The starting design is a nanobody set against a HicA family toxin from an Actinomycetes type II toxin-antitoxin system.

Target sequence: MTRNQEILKKLRKAARSAGCSFEFSRSGGSHDIYDLDGVMIVIPRHREINELTTLSIYKAAESKLGKKWWR

Starting nanobody: EVQLVESGGGLVQAGGFLRLSCELRGSISEITINAWFRQAPGKEREFVAGMAAGTIYSEFVKGRFTISRDNAKSTVYLQMSSLKPEDTAIYFCARIGVDVDLSDAEIDGYWGRGTQVTVSS

Residues are numbered sequentially along each chain, not by an antibody scheme. The binder's CDR2 loop lies against a target helix at Ser56, its CDR3 backbone hydrogen-bonds to target Asn50, and several of its hydrophobic side chains gather around target Leu52. All structures and binding effects here come from computation, not experiment. Each mutant is compared with the parent sequence, the best design up to that point.

What does p.Val98Leu do in CDR3, where valine rests against target Pro44, His46 and Thr53 and its backbone bonds to Asn50?

Result: The mutant is predicted to bind far worse. It cannot be placed reliably on the target, perhaps because leucine's shape fits this spot poorly.

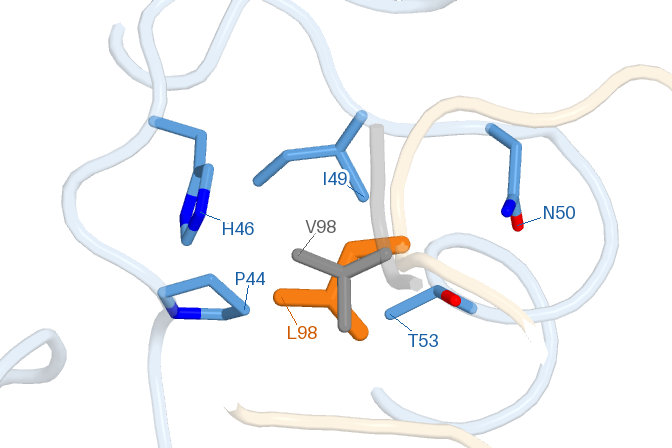
The p.Val98Leu change is overlaid on the parent's pose near target Pro44, His46 and Thr53, with the old side chain gray, the new one orange and target residues blue. Dashes in these pictures mark polar contacts in a single prediction; the discussion ignores those that don't recur across predictions.

In CDR2, Ala53 offers only a backbone hydrogen bond to target Ser56. How does p.Ala53Gln fare?

Result: It ranks higher and becomes the parent sequence. Glutamine keeps that bond, packs against target Val42 and Ala60, and hydrogen-bonds to the Val42 backbone. Its length and amide tip probably let it reach a strand that alanine cannot.

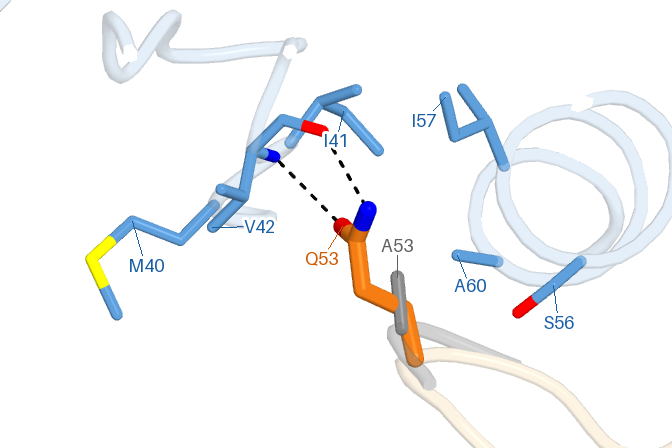
The p.Ala53Gln change is shown with target Val42, Ser56 and Ala60.

Binder Ile96 grazes target Asn50, while binder Asp99 leans on target His46. What follows from p.Ile96Tyr with p.Asp99Val?

Result: This CDR3 pair is computed to be highly unfavorable. No dependable pose emerges, and neither change can be blamed alone.

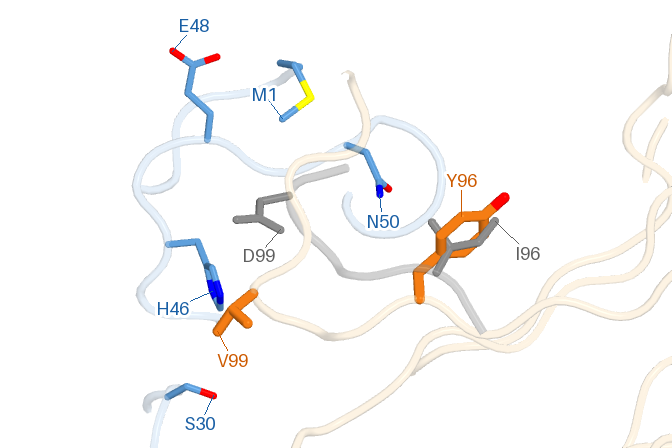
Both p.Ile96Tyr and p.Asp99Val are overlaid on the parent's pose near target His46 and Asn50.

What about p.Ile56Ser with p.Val100Ser? In CDR2, Ile56 covers target Leu55 and Ser56, and in CDR3 the Val100 backbone bonds to target Asn50.

Result: The mutant is much less likely to bind, by the model, and its placement is uncertain. Losing hydrophobic cover on the helix is a plausible cause, though the two changes are not separated.

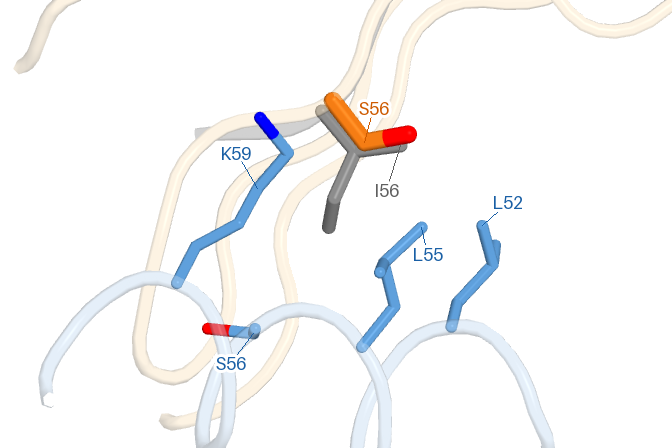
The p.Ile56Ser change is overlaid on the parent's pose beside target Leu52, Leu55 and Ser56.

Binder Val98 sits against target Pro44, His46 and Thr53, and binder Asp99 shares that histidine. How do p.Val98Ile and p.Asp99Lys do together?

Result: The modelled interface deteriorates sharply. Isoleucine retains valine's contacts, but lysine only skims the target, and binder Val100 loses its backbone bond to target Asn50. The charge reversal, the extra bulk at 98, or both may disturb the loop.

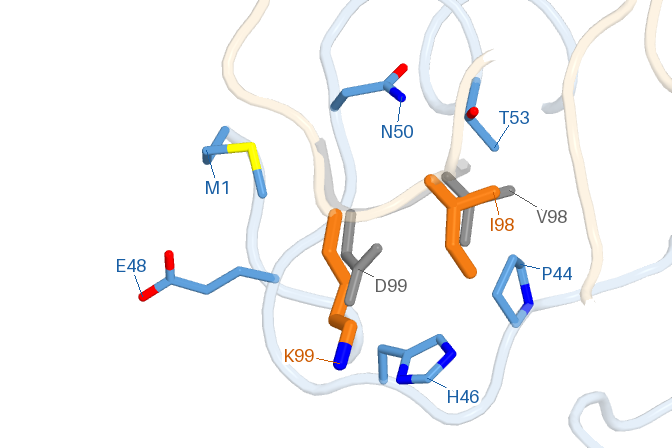
Here p.Val98Ile and p.Asp99Lys appear with target Pro44, His46, Asn50 and Thr53.

Ile33 in CDR1 contacts target Leu52, and Thr55 in CDR2 brushes target Lys59. What comes of p.Ile33Leu with p.Thr55Ala?

Result: The mutant is predicted to bind better, and both changes carry forward. The new residues keep the same partners, but binder Ala52 gains a backbone bond to target Ser56, and binder Ile56 and Val98 reach target Lys59 and Ile49, respectively. The loops may settle more closely, through either change or both.

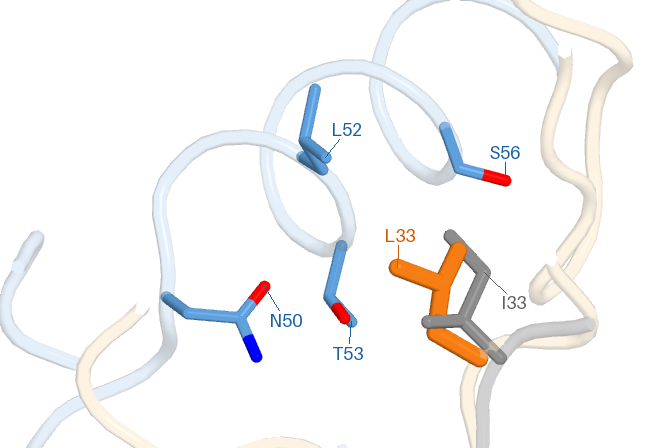
The p.Ile33Leu change is drawn with target Asn50, Leu52, Thr53 and Ser56.

What happens with p.Asp99Gly and p.Leu102Pro in CDR3, where aspartate meets target His46 and leucine meets target Asn50 and Leu52?

Result: This mutant ranks lower. Proline keeps leucine's partners, but glycine makes only glancing contact, and binder Val98 loses target Ile49. Altered backbone flexibility at either site could be responsible.

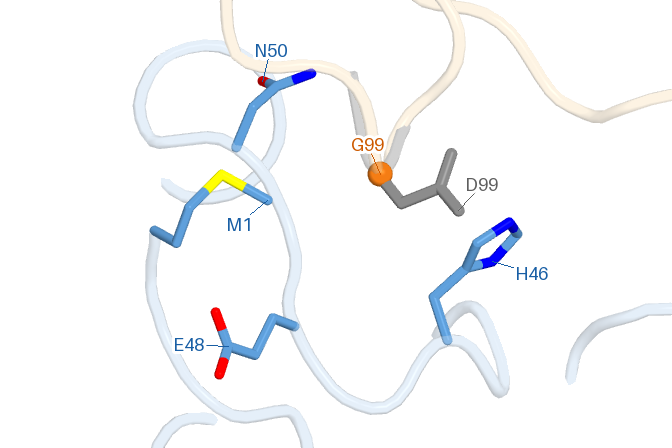
The p.Asp99Gly change appears near target His46, Glu48 and Asn50.

Binder Val100 bonds to target Asn50 through its backbone. How does p.Val100Ile compare?

Result: Predicted binding is about the same, and the parent sequence stays. The bond persists, as expected for a main-chain contact.

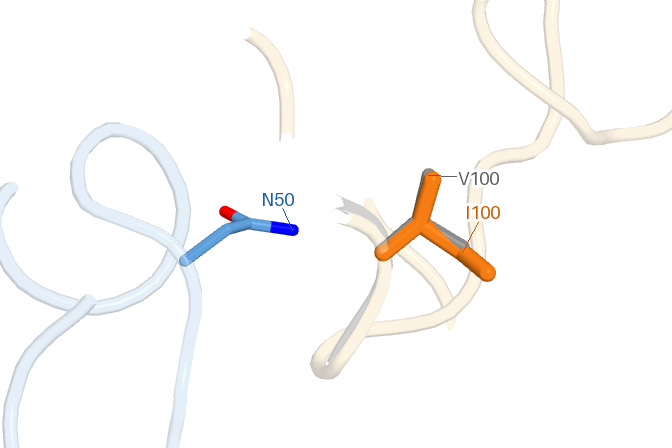
The p.Val100Ile change is shown beside target Asn50.

Gly54 in CDR2 hydrogen-bonds to target Ser56, including backbone to backbone. What is the effect of p.Gly54Arg?

Result: The change is computed to be strongly unfavorable, leaving no trustworthy pose. Such a close approach to the helix probably leaves little room for a long side chain.

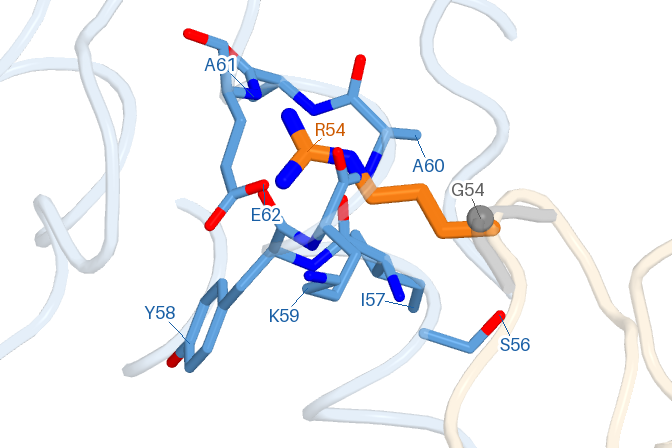
The p.Gly54Arg change is overlaid on the parent's pose near target Ser56, Lys59 and Ala60.

Glu30 in CDR1 lightly touches target Ser30 and His46, as Asp101 in CDR3 does target Met1. Where does p.Glu30Asp with p.Asp101Asn rank?

Result: It ranks about level and is not kept. Aspartate hydrogen-bonds to target Ser30 and His46, binder Ile31 gains packing on target Pro44, and asparagine still just grazes target Met1. The new bonds may do little more than replace bonds to water.

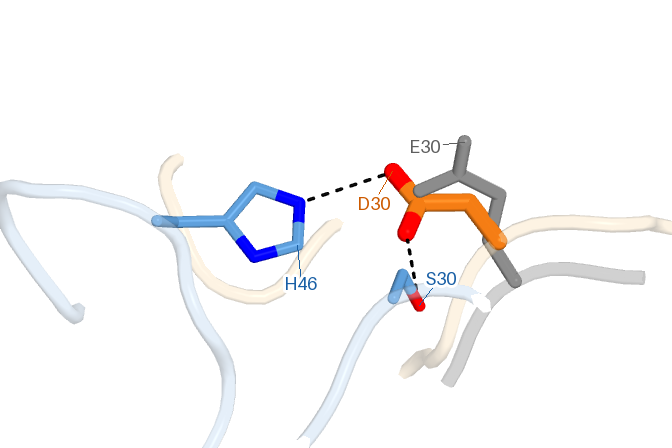
The p.Glu30Asp change is drawn with target Ser30 and His46.

How does p.Gly54Glu play out at the binder glycine whose backbone pairs with that of target Ser56?

Result: The mutant ranks far lower. Glutamate lies against target Lys59 and Ala60 and retains a bond to Ser56, but the backbone-to-backbone link disappears. Binder Ala52 also loses its bond to target Ser56, and binder Val98 its contact with target Ile49. As with arginine, a side chain here seems to spoil the close fit.

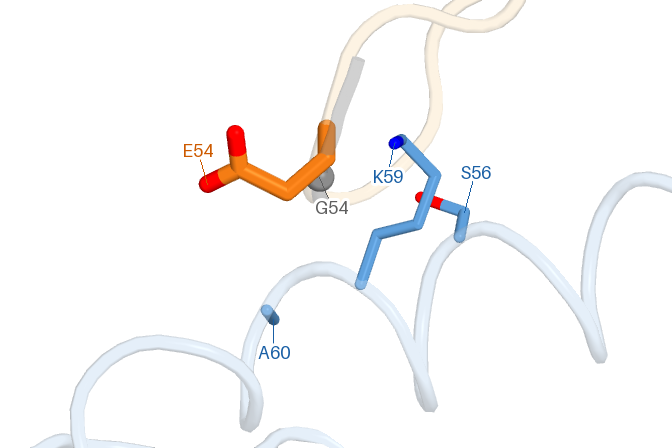
The p.Gly54Glu change appears with target Ser56, Lys59 and Ala60.

Ala52 in CDR2 contributes just a backbone bond to target Ser56. What does p.Ala52Phe bring?

Result: The modelled interface improves, making this the parent sequence. Phenylalanine keeps the bond and nestles against target Val42, Pro44, Thr53 and Ile57. Its ring likely fills a largely hydrophobic hollow between strand and helix, outweighing a lost contact between binder Val98 and target Ile49.

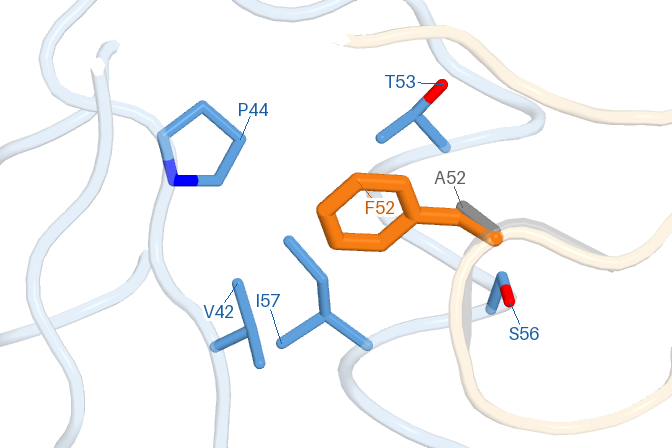
The p.Ala52Phe change is shown among target Val42, Pro44, Thr53 and Ile57.

And p.Val100Leu, at the binder valine whose main chain bonds to target Asn50?

Result: The ranking hardly moves, so valine stays. Leucine preserves the bond just as isoleucine does, suggesting that the exact hydrophobic shape matters little here.

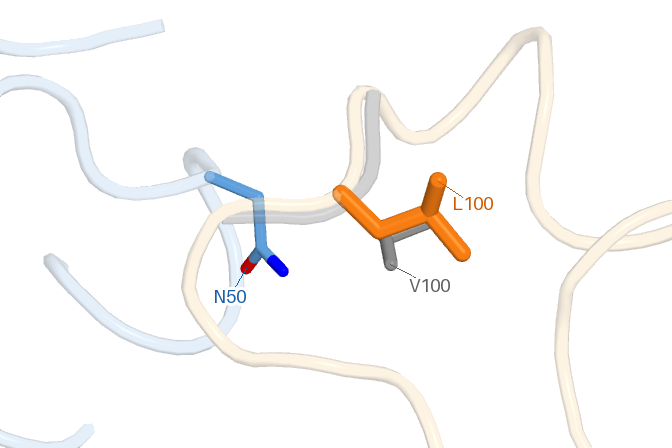
The p.Val100Leu change is drawn next to target Asn50.

Binder Phe52 contacts target Val42, Pro44, Thr53 and Ile57, and binder Leu102 contacts target Asn50 and Leu52. What if p.Phe52Leu and p.Leu102Ser are combined?

Result: Binding is predicted to be worse. The new leucine misses target Val42 and the serine no longer packs against target Asn50, although binder Ile31 picks up contacts with target Ser30 and Pro44. Either smaller side chain may leave too much surface uncovered.

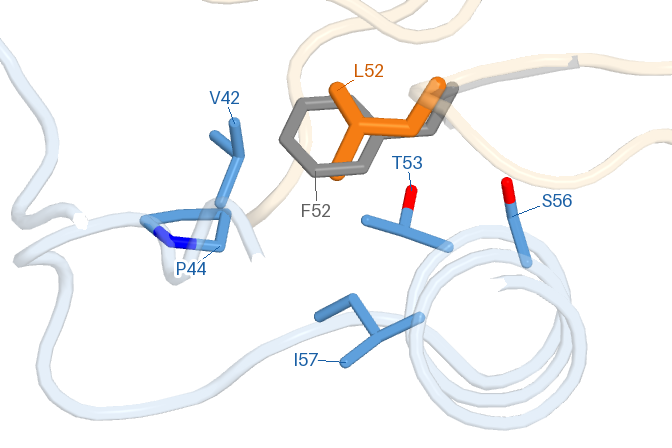
The p.Phe52Leu change appears among target Val42, Pro44, Thr53 and Ile57.

Binder Gln53 now bonds to the backbone of target Met40 and Val42, while binder Asp99 still rests on target His46. How does p.Gln53Pro with p.Asp99Gly turn out?

Result: By the model, this mutant is far less likely to bind, and no convincing pose is found. Proline lacks glutamine's amide and constrains the backbone, which could disrupt CDR2, but the glycine may contribute too.

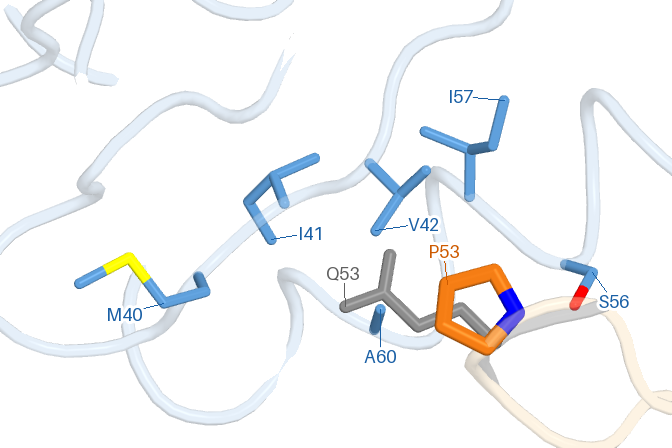
The p.Gln53Pro change is overlaid on the parent's pose near target Met40, Val42 and Ser56.

What does p.Asp101Gly do to a CDR3 residue that scarcely reaches target Met1?

Result: It is computed to be roughly neutral and is not adopted. Glycine makes the same faint contact, so this position appears peripheral.

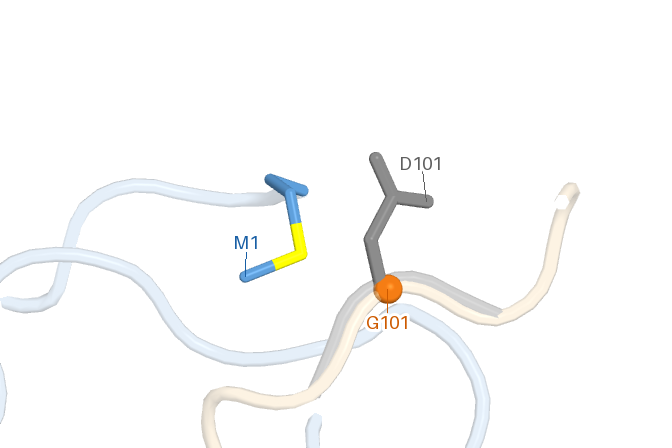
The p.Asp101Gly change is shown with target Met1.

Binder Ile56 spans target Leu52, Leu55, Ser56 and Lys59. How does the helix receive p.Ile56Trp?

Result: The modelled interface deteriorates, and isoleucine stays. Tryptophan keeps target Leu55 and reaches Trp70 but gives up the other helix contacts, probably because its broad ring cannot sit where isoleucine does.

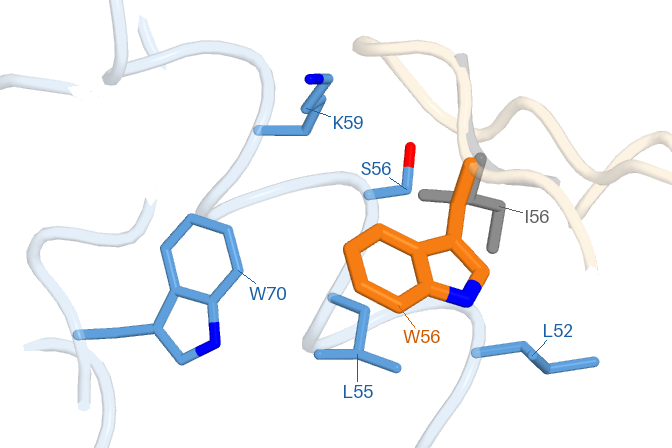
The p.Ile56Trp change is drawn with target Leu52, Leu55, Ser56, Lys59 and Trp70.

The best design overall carries p.Ile33Leu, p.Ala52Phe, p.Ala53Gln and p.Thr55Ala. It ranks far higher than the start, and its interface is predicted with confidence.

Final nanobody: EVQLVESGGGLVQAGGFLRLSCELRGSISEITLNAWFRQAPGKEREFVAGMFQGAIYSEFVKGRFTISRDNAKSTVYLQMSSLKPEDTAIYFCARIGVDVDLSDAEIDGYWGRGTQVTVSS

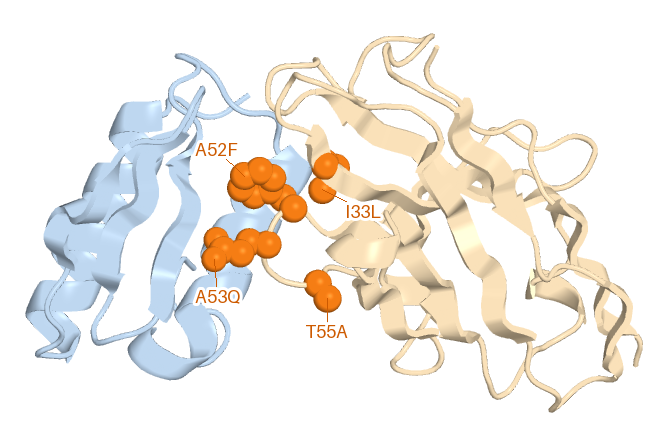
The whole final complex shows the target in pale blue, the binder in pale orange and the side chains that differ from the start as orange spheres.

Against this target, the predictions favor a CDR2 that bridges strand and helix. That means a large hydrophobic ring at binder position 52, glutamine at 53 to bond with the backbone of target Met40 and Val42, glycine at 54 against target Ser56, and a medium aliphatic side chain such as isoleucine at 56. Binder Leu33, Phe47 and Leu102 supply hydrophobic cover for target Leu52, with Leu33 supported only in combination with binder Ala55. In CDR3, the model favors compact valine at 98 and intact backbone bonds from positions 97, 98 and 100 to target Asn50.

The predictions argue against long side chains at binder position 54, tryptophan at 56 and leucine at 98. Replacing binder Asp99 or Leu102, or placing proline at 53 or serine at 56, also looks risky, though that evidence comes only from paired changes. Hydrophobic swaps at 100 and the changes tried at 30 and 101 bring no clear predicted gain.